# Side-chain swaps in a minibinder against an archaeal cyclophilin-like protein

The starting design was a 65-residue minibinder with two helices, modelled against a cyclophilin TM1367-like domain-containing protein from a Candidatus Bathyarchaeota archaeon.

Target sequence, possibly one domain of the protein: MAVSKIPVKIIVEGLEESEGVLARILSPRTVDAIVRLLPLEGRAGVWQGGVYFAVPLKMGAEKPRETVKMGDLAYWPLGSAFCIFFEDMRPHTPVNLIGQITGSIEVFRRVRSGMRIRVERRID

Starting design: SEEEREKVETAKEMIAFYKKNVRQVVAYYKRKGSSERTIELFLEGARKKLEGMEEELRELERAAQ

Co-folded model of the target and the binder:
Amino acid sequence: MAVSKIPVKIIVEGLEESEGVLARILSPRTVDAIVRLLPLEGRAGVWQGGVYFAVPLKMGAEKPRETVKMGDLAYWPLGSAFCIFFEDMRPHTPVNLIGQITGSIEVFRRVRSGMRIRVERRID
Amino acid sequence: SEEEREKVETAKEMIAFYKKNVRQVVAYYKRKGSSERTIELFLEGARKKLEGMEEELRELERAAQ
């Protein structure tokens, strides 16, 4: 039985580290696929209320959500992207929730387009 | 400098990526049967964001000269 919650570090070029947790119960197939691909890295796109980066994963919707809350981590099927939300918002297209930020959320408000983001499994 | 040129190239890549995402969202709205008004409002917001990104690119290009 694989671990149901997977701690991760989230590293943004030139900014302080943050942390999160991926939670299988939210979207089991999506979370399993993400975990198998860790570490993930890409250049940030910026939305109002969130940041995202492309990942080498093509999956469809799983328990899709049309709204998100501050601190949510999600996979965006349409854009094949890992998403980090720092505000409550309604994404233009649905997302698969995959976890939550557990460290600083405020760091993500300072991310600019093109900064590198890396997500890696945190091994204690 | 090489750093300035790299920032210009990154900005161009992010504009291209955003344009791709805009096309994907429009295609989604059309498949879902969204109204022309919904699509127009989305594109209006996307145009404004692109204008900001392009202005930033121009600033980076000037700094790289």

Helix 1 supplied most of the interface. Its Thr10 and Met14 lay against target Arg43 and Gly114, while Phe17 met target Tyr52 and Ala54. Farther along, Asn21, Gln24, Val25 and Tyr28 covered target Trp76, Leu78, Thr93 and Pro94. From helix 2, Phe42 touched target His92, and Lys49 hydrogen-bonded to the backbone of target Val46.

All structures and binding outcomes here were predicted by computation, and none was measured. Each variant was built from and compared with the template, meaning the best design up to that point.

## M14Q

The M14Q swap was predicted to weaken binding. Methionine had rested against target Arg43 and Gly114. Glutamine kept Gly114 but traded Arg43 for hydrogen bonds to target Ser113 and the Ala44 backbone, while binder Asn21 lost its bond to target Tyr52. Polar groups must shed water to pair up, so the new bonds may not have repaid the losses.

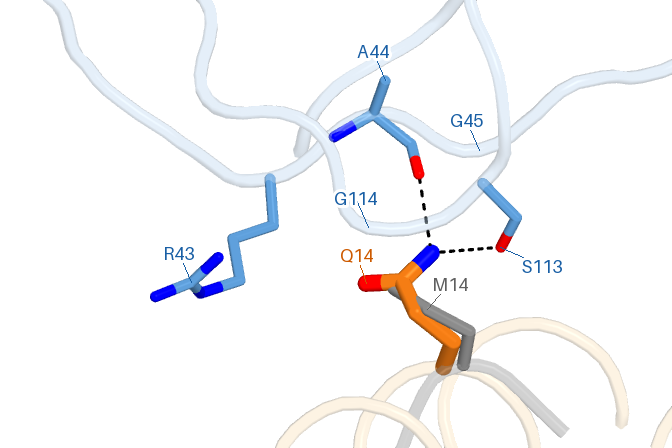
M14Q, with the old side chain gray, the new one orange and target residues blue, including Arg43, Ala44, Ser113 and Gly114. Only one of the repeated predictions is pictured each time, with dashes for its possible hydrogen bonds; the description keeps to bonds found in a majority of the models.

## K49F

With K49F in helix 2, the variant ranked far lower and could not be placed reliably on the target. A phenyl ring cannot donate the hydrogen bond that lysine made to the target Val46 backbone, which may explain the drop.

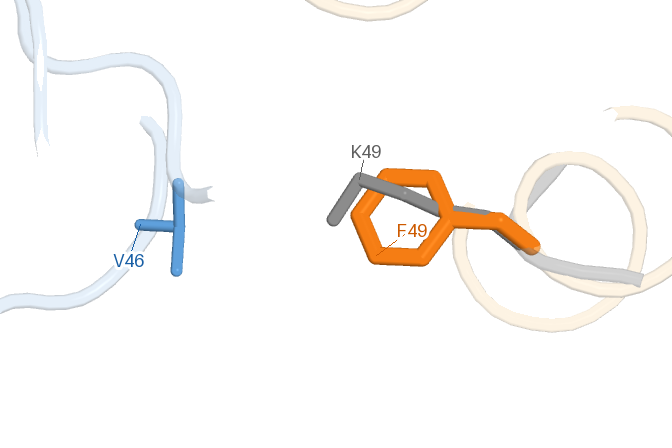
K49F beside target Val46, with the variant overlaid on the template's pose.

## Q24W

Predicted binding was much weaker after Q24W. Binder Gln24 had touched target Leu78 and hydrogen-bonded to its backbone. Tryptophan may have been too bulky there, although the variant's position was too uncertain to show a specific clash.

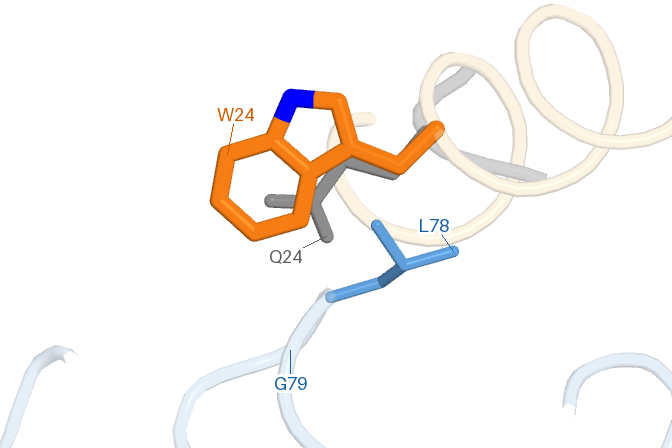
Q24W near target Leu78 and Gly79.

## K49S

The K49S variant was expected to be a far weaker binder, and no dependable binding arrangement emerged. Serine can donate a hydrogen bond but is probably too short to reach the target Val46 backbone. Together with K49F, this suggested a need for both length and a donor group.

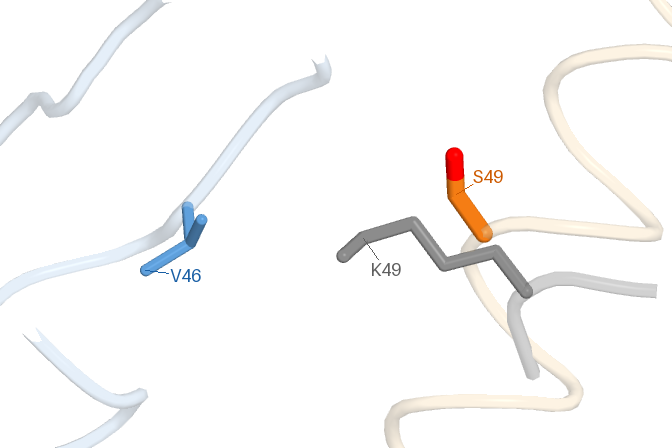
K49S near target Val46.

## Y28E

The modelled interface deteriorated sharply with Y28E. The tyrosine ring had leaned on target Leu78, Thr93 and Pro94, whereas the glutamate variant had no trustworthy placement. A charged carboxylate is probably a poor substitute for a broad ring on this largely nonpolar patch.

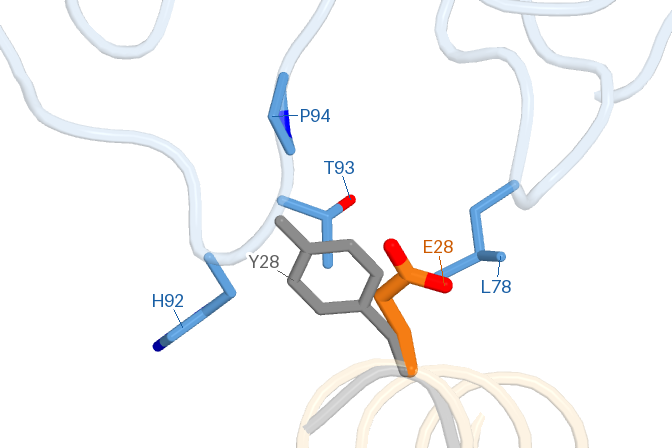
Y28E overlaid on the template's pose, with target Leu78, His92, Thr93 and Pro94.

## F17W

F17W, midway along helix 1, was predicted to strengthen binding and was carried into the template. Tryptophan retained phenylalanine's contacts with target Tyr52 and Ala54 and also reached Phe53. Elsewhere, binder Tyr18 met target Trp47 and binder Val25 met target Trp76, though binder Asn21 lost its hydrogen bond to target Tyr52. The larger ring plausibly covered this strand more fully.

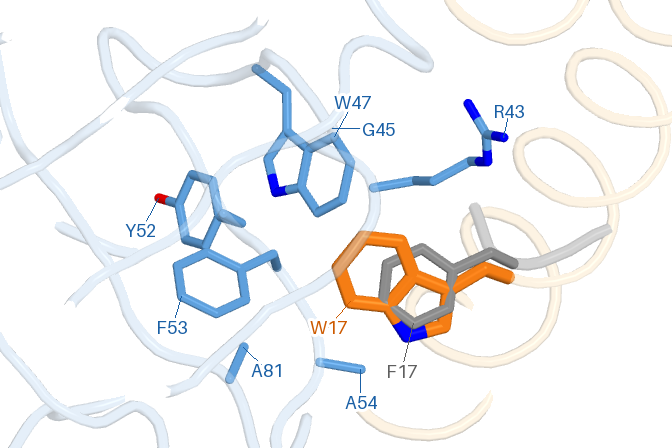
F17W among target residues including Trp47, Tyr52, Phe53 and Ala54.

## T10I

T10I left predicted binding about the same, so the template kept threonine. Both side chains sat against target Arg43 and Gly114. Each branches close to the backbone, suggesting that this shape served with or without a hydroxyl.

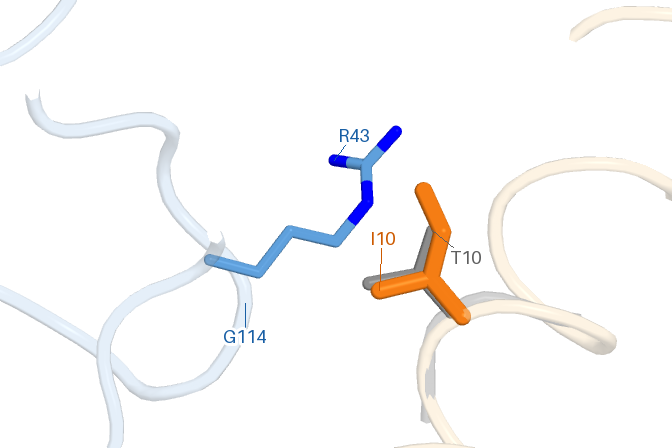
T10I beside target Arg43 and Gly114.

## W17Y

The W17Y variant ranked far below the template. Tyrosine kept target Tyr52 and Ala54 and added contact with Gly79, including a backbone hydrogen bond, but lost Phe53. Binder Met14, Tyr18 and Gln24 also lost their packing against target Gly114, Trp47 and Leu78, respectively. The new bond apparently could not offset a looser fit along the helix.

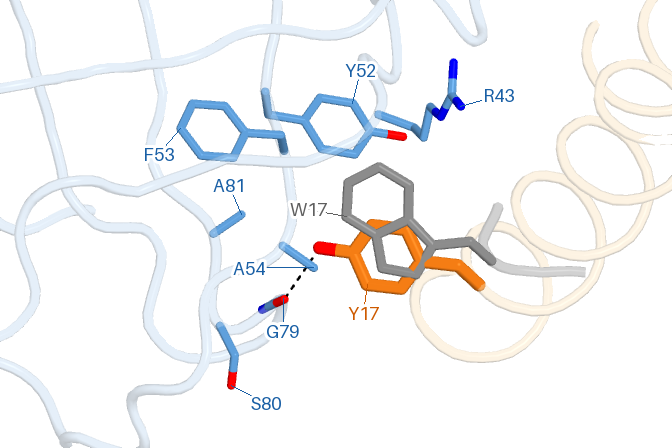
W17Y with target residues including Tyr52, Phe53, Ala54 and Gly79.

## W17E

W17E was predicted to weaken binding greatly. Where tryptophan had spanned target Tyr52, Phe53 and Ala54, glutamate only grazed Ala54. Binder Tyr18 and Val25 also parted from target Trp47 and Trp76. A smaller, charged side chain probably left this hydrophobic surface poorly covered.

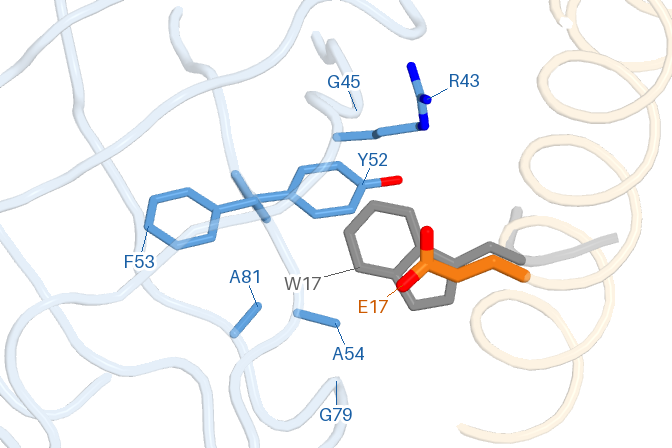
W17E with target residues including Tyr52, Phe53 and Ala54.

## T10Q, M14W and Q24N

Combining T10Q, M14W and Q24N made predicted binding far weaker, with no reliable bound structure. The first two swaps altered the side chains facing target Arg43 and Gly114, and the third shortened the one bonded to the target Leu78 backbone. Crowding or lost reach could have contributed, but no single swap could be blamed.

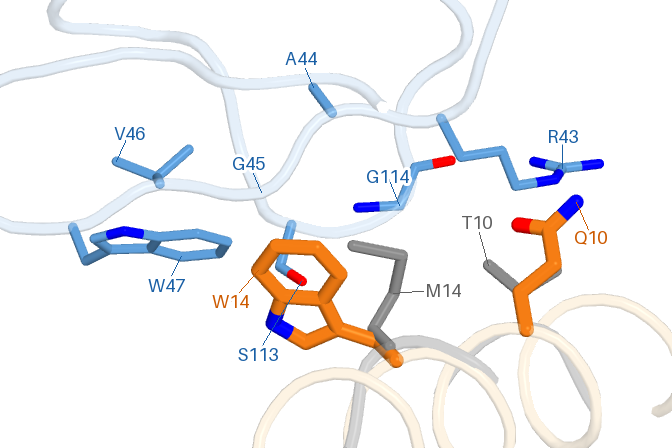
M14W and T10Q overlaid on the template's pose, near target residues including Arg43, Trp47 and Gly114.

## G52W

After G52W in helix 2, the design ranked much lower and its placement became uncertain. Binder Gly52 had made no consistent target contact, so lost contacts did not explain the result. The large ring may have disturbed the binder's own packing or its approach to the target.

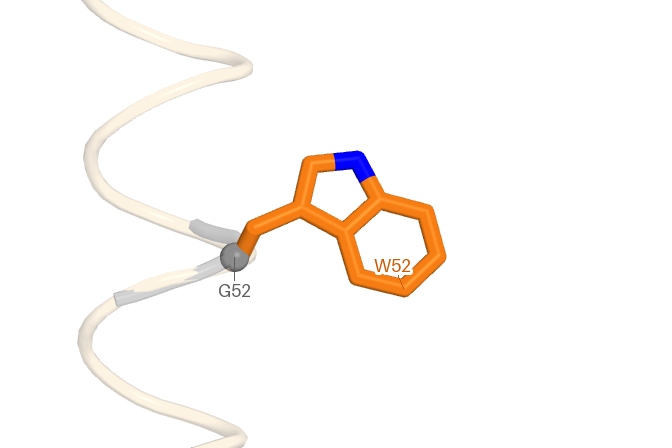
G52W overlaid on the template's pose, with no target residue close enough to draw.

## V25I

The modelled interface improved with V25I, which joined Trp17 in the template. Valine had touched target Trp76 and Thr93; isoleucine, one carbon larger, also reached His92. Binder Asn21 regained its hydrogen bond to target Tyr52, while binder Tyr18 lost contact with target Trp47. The extra carbon probably filled space beside the target loop.

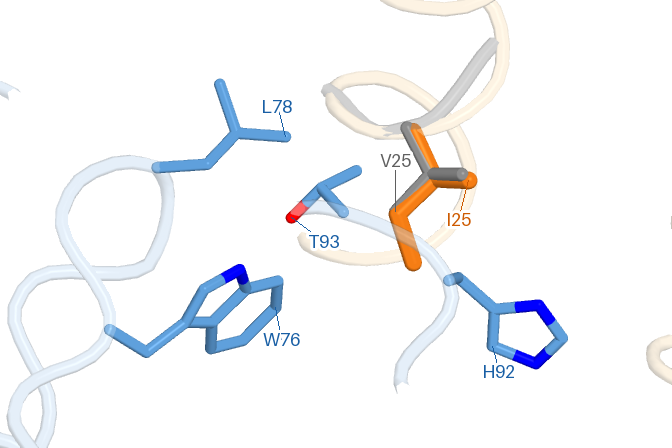
V25I among target Trp76, Leu78, His92 and Thr93.

## Y18E, Q24L and E56K

The variant carrying Y18E, Q24L and E56K was expected to be a stronger binder, and all three swaps entered the template. Binder Tyr18 had only brushed target Tyr52, whereas Glu18 hydrogen-bonded to it, and binder Asn21 ceased to do so. Binder Leu24 stayed against target Leu78 without glutamine's backbone bond. Binder position 56 had no lasting target contact before or after.

A carboxylate suits a tyrosine hydroxyl, and leucine suits a nonpolar neighbour, but the contributions of these swaps were not separated.

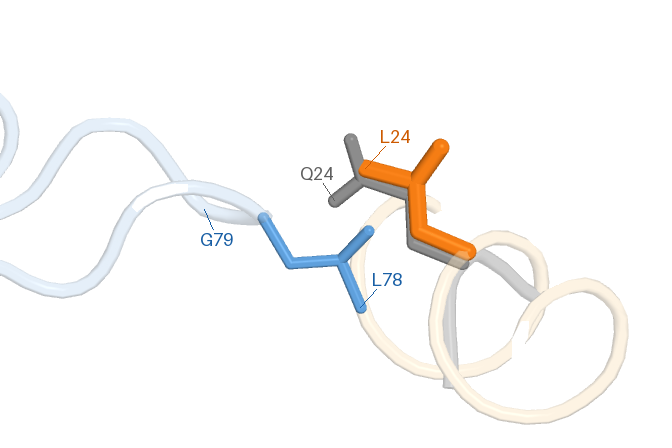
Q24L beside target Leu78 and Gly79.

## T10D

Predicted binding was weaker with T10D. Aspartate remained against target Arg43 and formed salt bridges with it and Arg116, but gave up Gly114. Binder Glu6 lost its own salt bridge to target Arg43, and binder Met14 and Ile25 lost target Gly114 and Thr93. The new charge may have displaced an existing partner while costing useful packing.

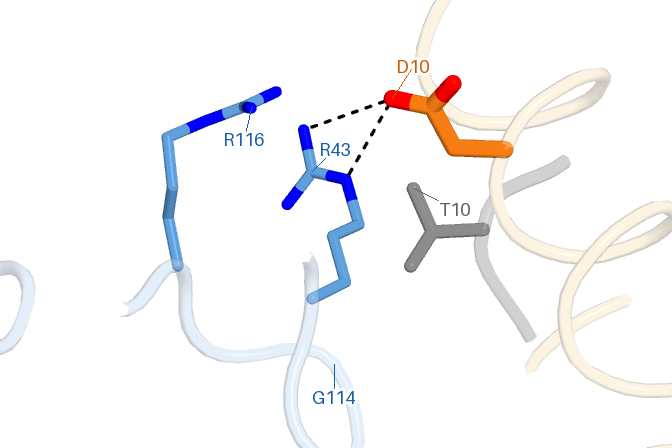
T10D with target Arg43, Gly114 and Arg116.

## W17M, I25V and S34A

Together, W17M, I25V and S34A ranked about level with the template and were not kept. Binder Met17 held target Tyr52 but lost Phe53 and Ala54, and binder Val25 retained only target Thr93. Binder loop position 34 had no regular target contact in either form. The hydrogen bond to target Tyr52 passed from binder Glu18 back to Asn21.

The contacts did not explain why so much packing could be lost at no evident cost.

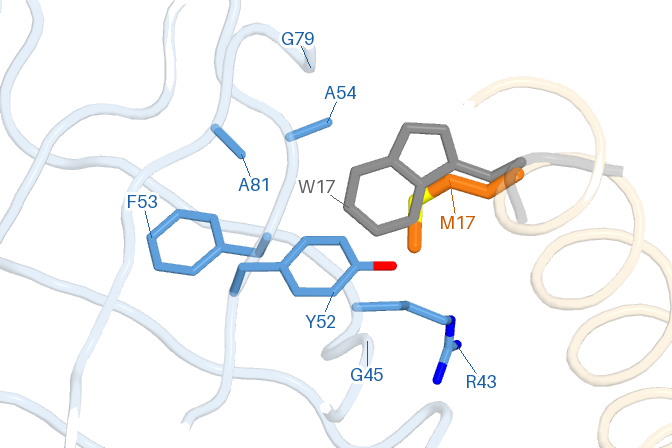
W17M with target residues including Tyr52, Phe53 and Ala54.

## K32Q

K32Q made little difference to predicted binding, and the template stood. Lysine, late in helix 1, had only skimmed target Glu66, and glutamine made no persistent contact. Any attraction between the opposite charges was probably marginal.

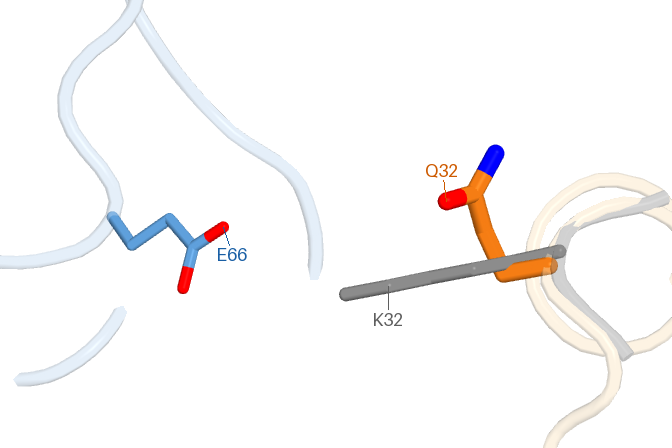
K32Q near target Glu66.

## L41R

The L41R variant ranked about the same as the template and was not adopted. Neither side chain at this helix 2 position engaged the target consistently, which probably explains why a charge was tolerated.

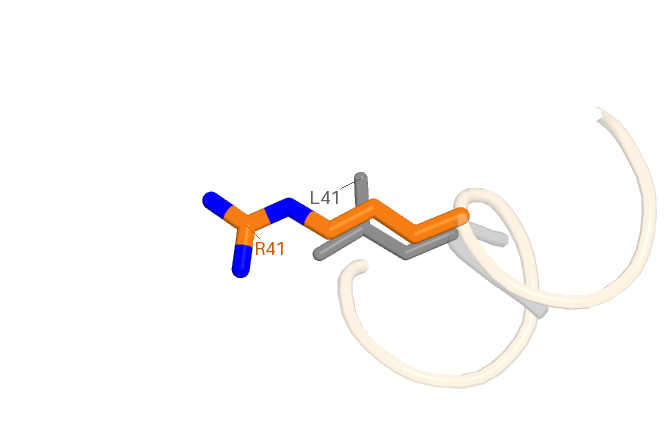
L41R, with no target residue close enough to draw.

## The final design and what the target favors

The best design carried F17W, Y18E, Q24L, V25I and E56K. It ranked far higher than the start, and its interface was predicted with confidence.

Final design: SEEEREKVETAKEMIAWEKKNVRLIVAYYKRKGSSERTIELFLEGARKKLEGMEEKLRELERAAQ

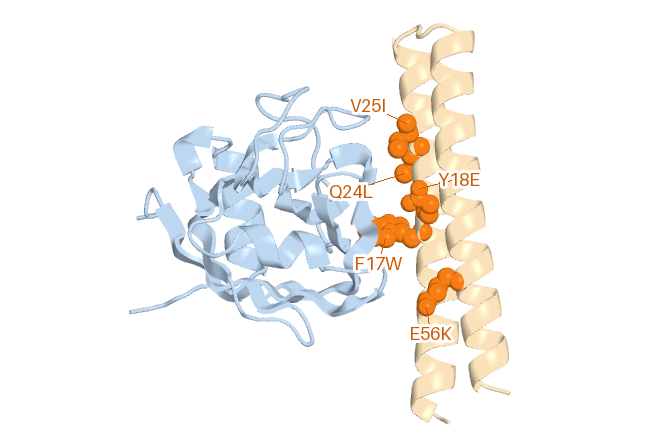
The final complex, with the target pale blue, the binder pale orange and side chains that differ from the start as orange spheres.

The predictions favored a well-fitted, mostly nonpolar face along binder helix 1. At position 17, tryptophan over target Tyr52, Phe53 and Ala54 did best among single swaps, although methionine was tolerated in one combination. Position 25 favored isoleucine against target Trp76, Leu78, His92 and Thr93. Binder Tyr28 supplied a ring for target Thr93 and Pro94, while a medium-sized leucine or glutamine at 24 suited target Leu78. Near target Arg43 and Gly114, the models preferred threonine or isoleucine at 10 and methionine at 14.

Around this face, binder Lys49 appeared to need its long reach and donor group for the target Val46 backbone. Binder Glu18 bonded to target Tyr52, though its benefit was never isolated. Binder Glu6 formed a salt bridge with target Arg43, and binder Tyr29 and Phe42 met target His92 through a hydrogen bond and packing, respectively; these three were never varied.

The predictions disfavored acidic residues at binder positions 10, 17 and 28, tryptophan at 24 or 52, and phenylalanine or serine at 49. They also disfavored glutamine at 14 and tyrosine at 17, where new hydrogen bonds came at the expense of existing packing.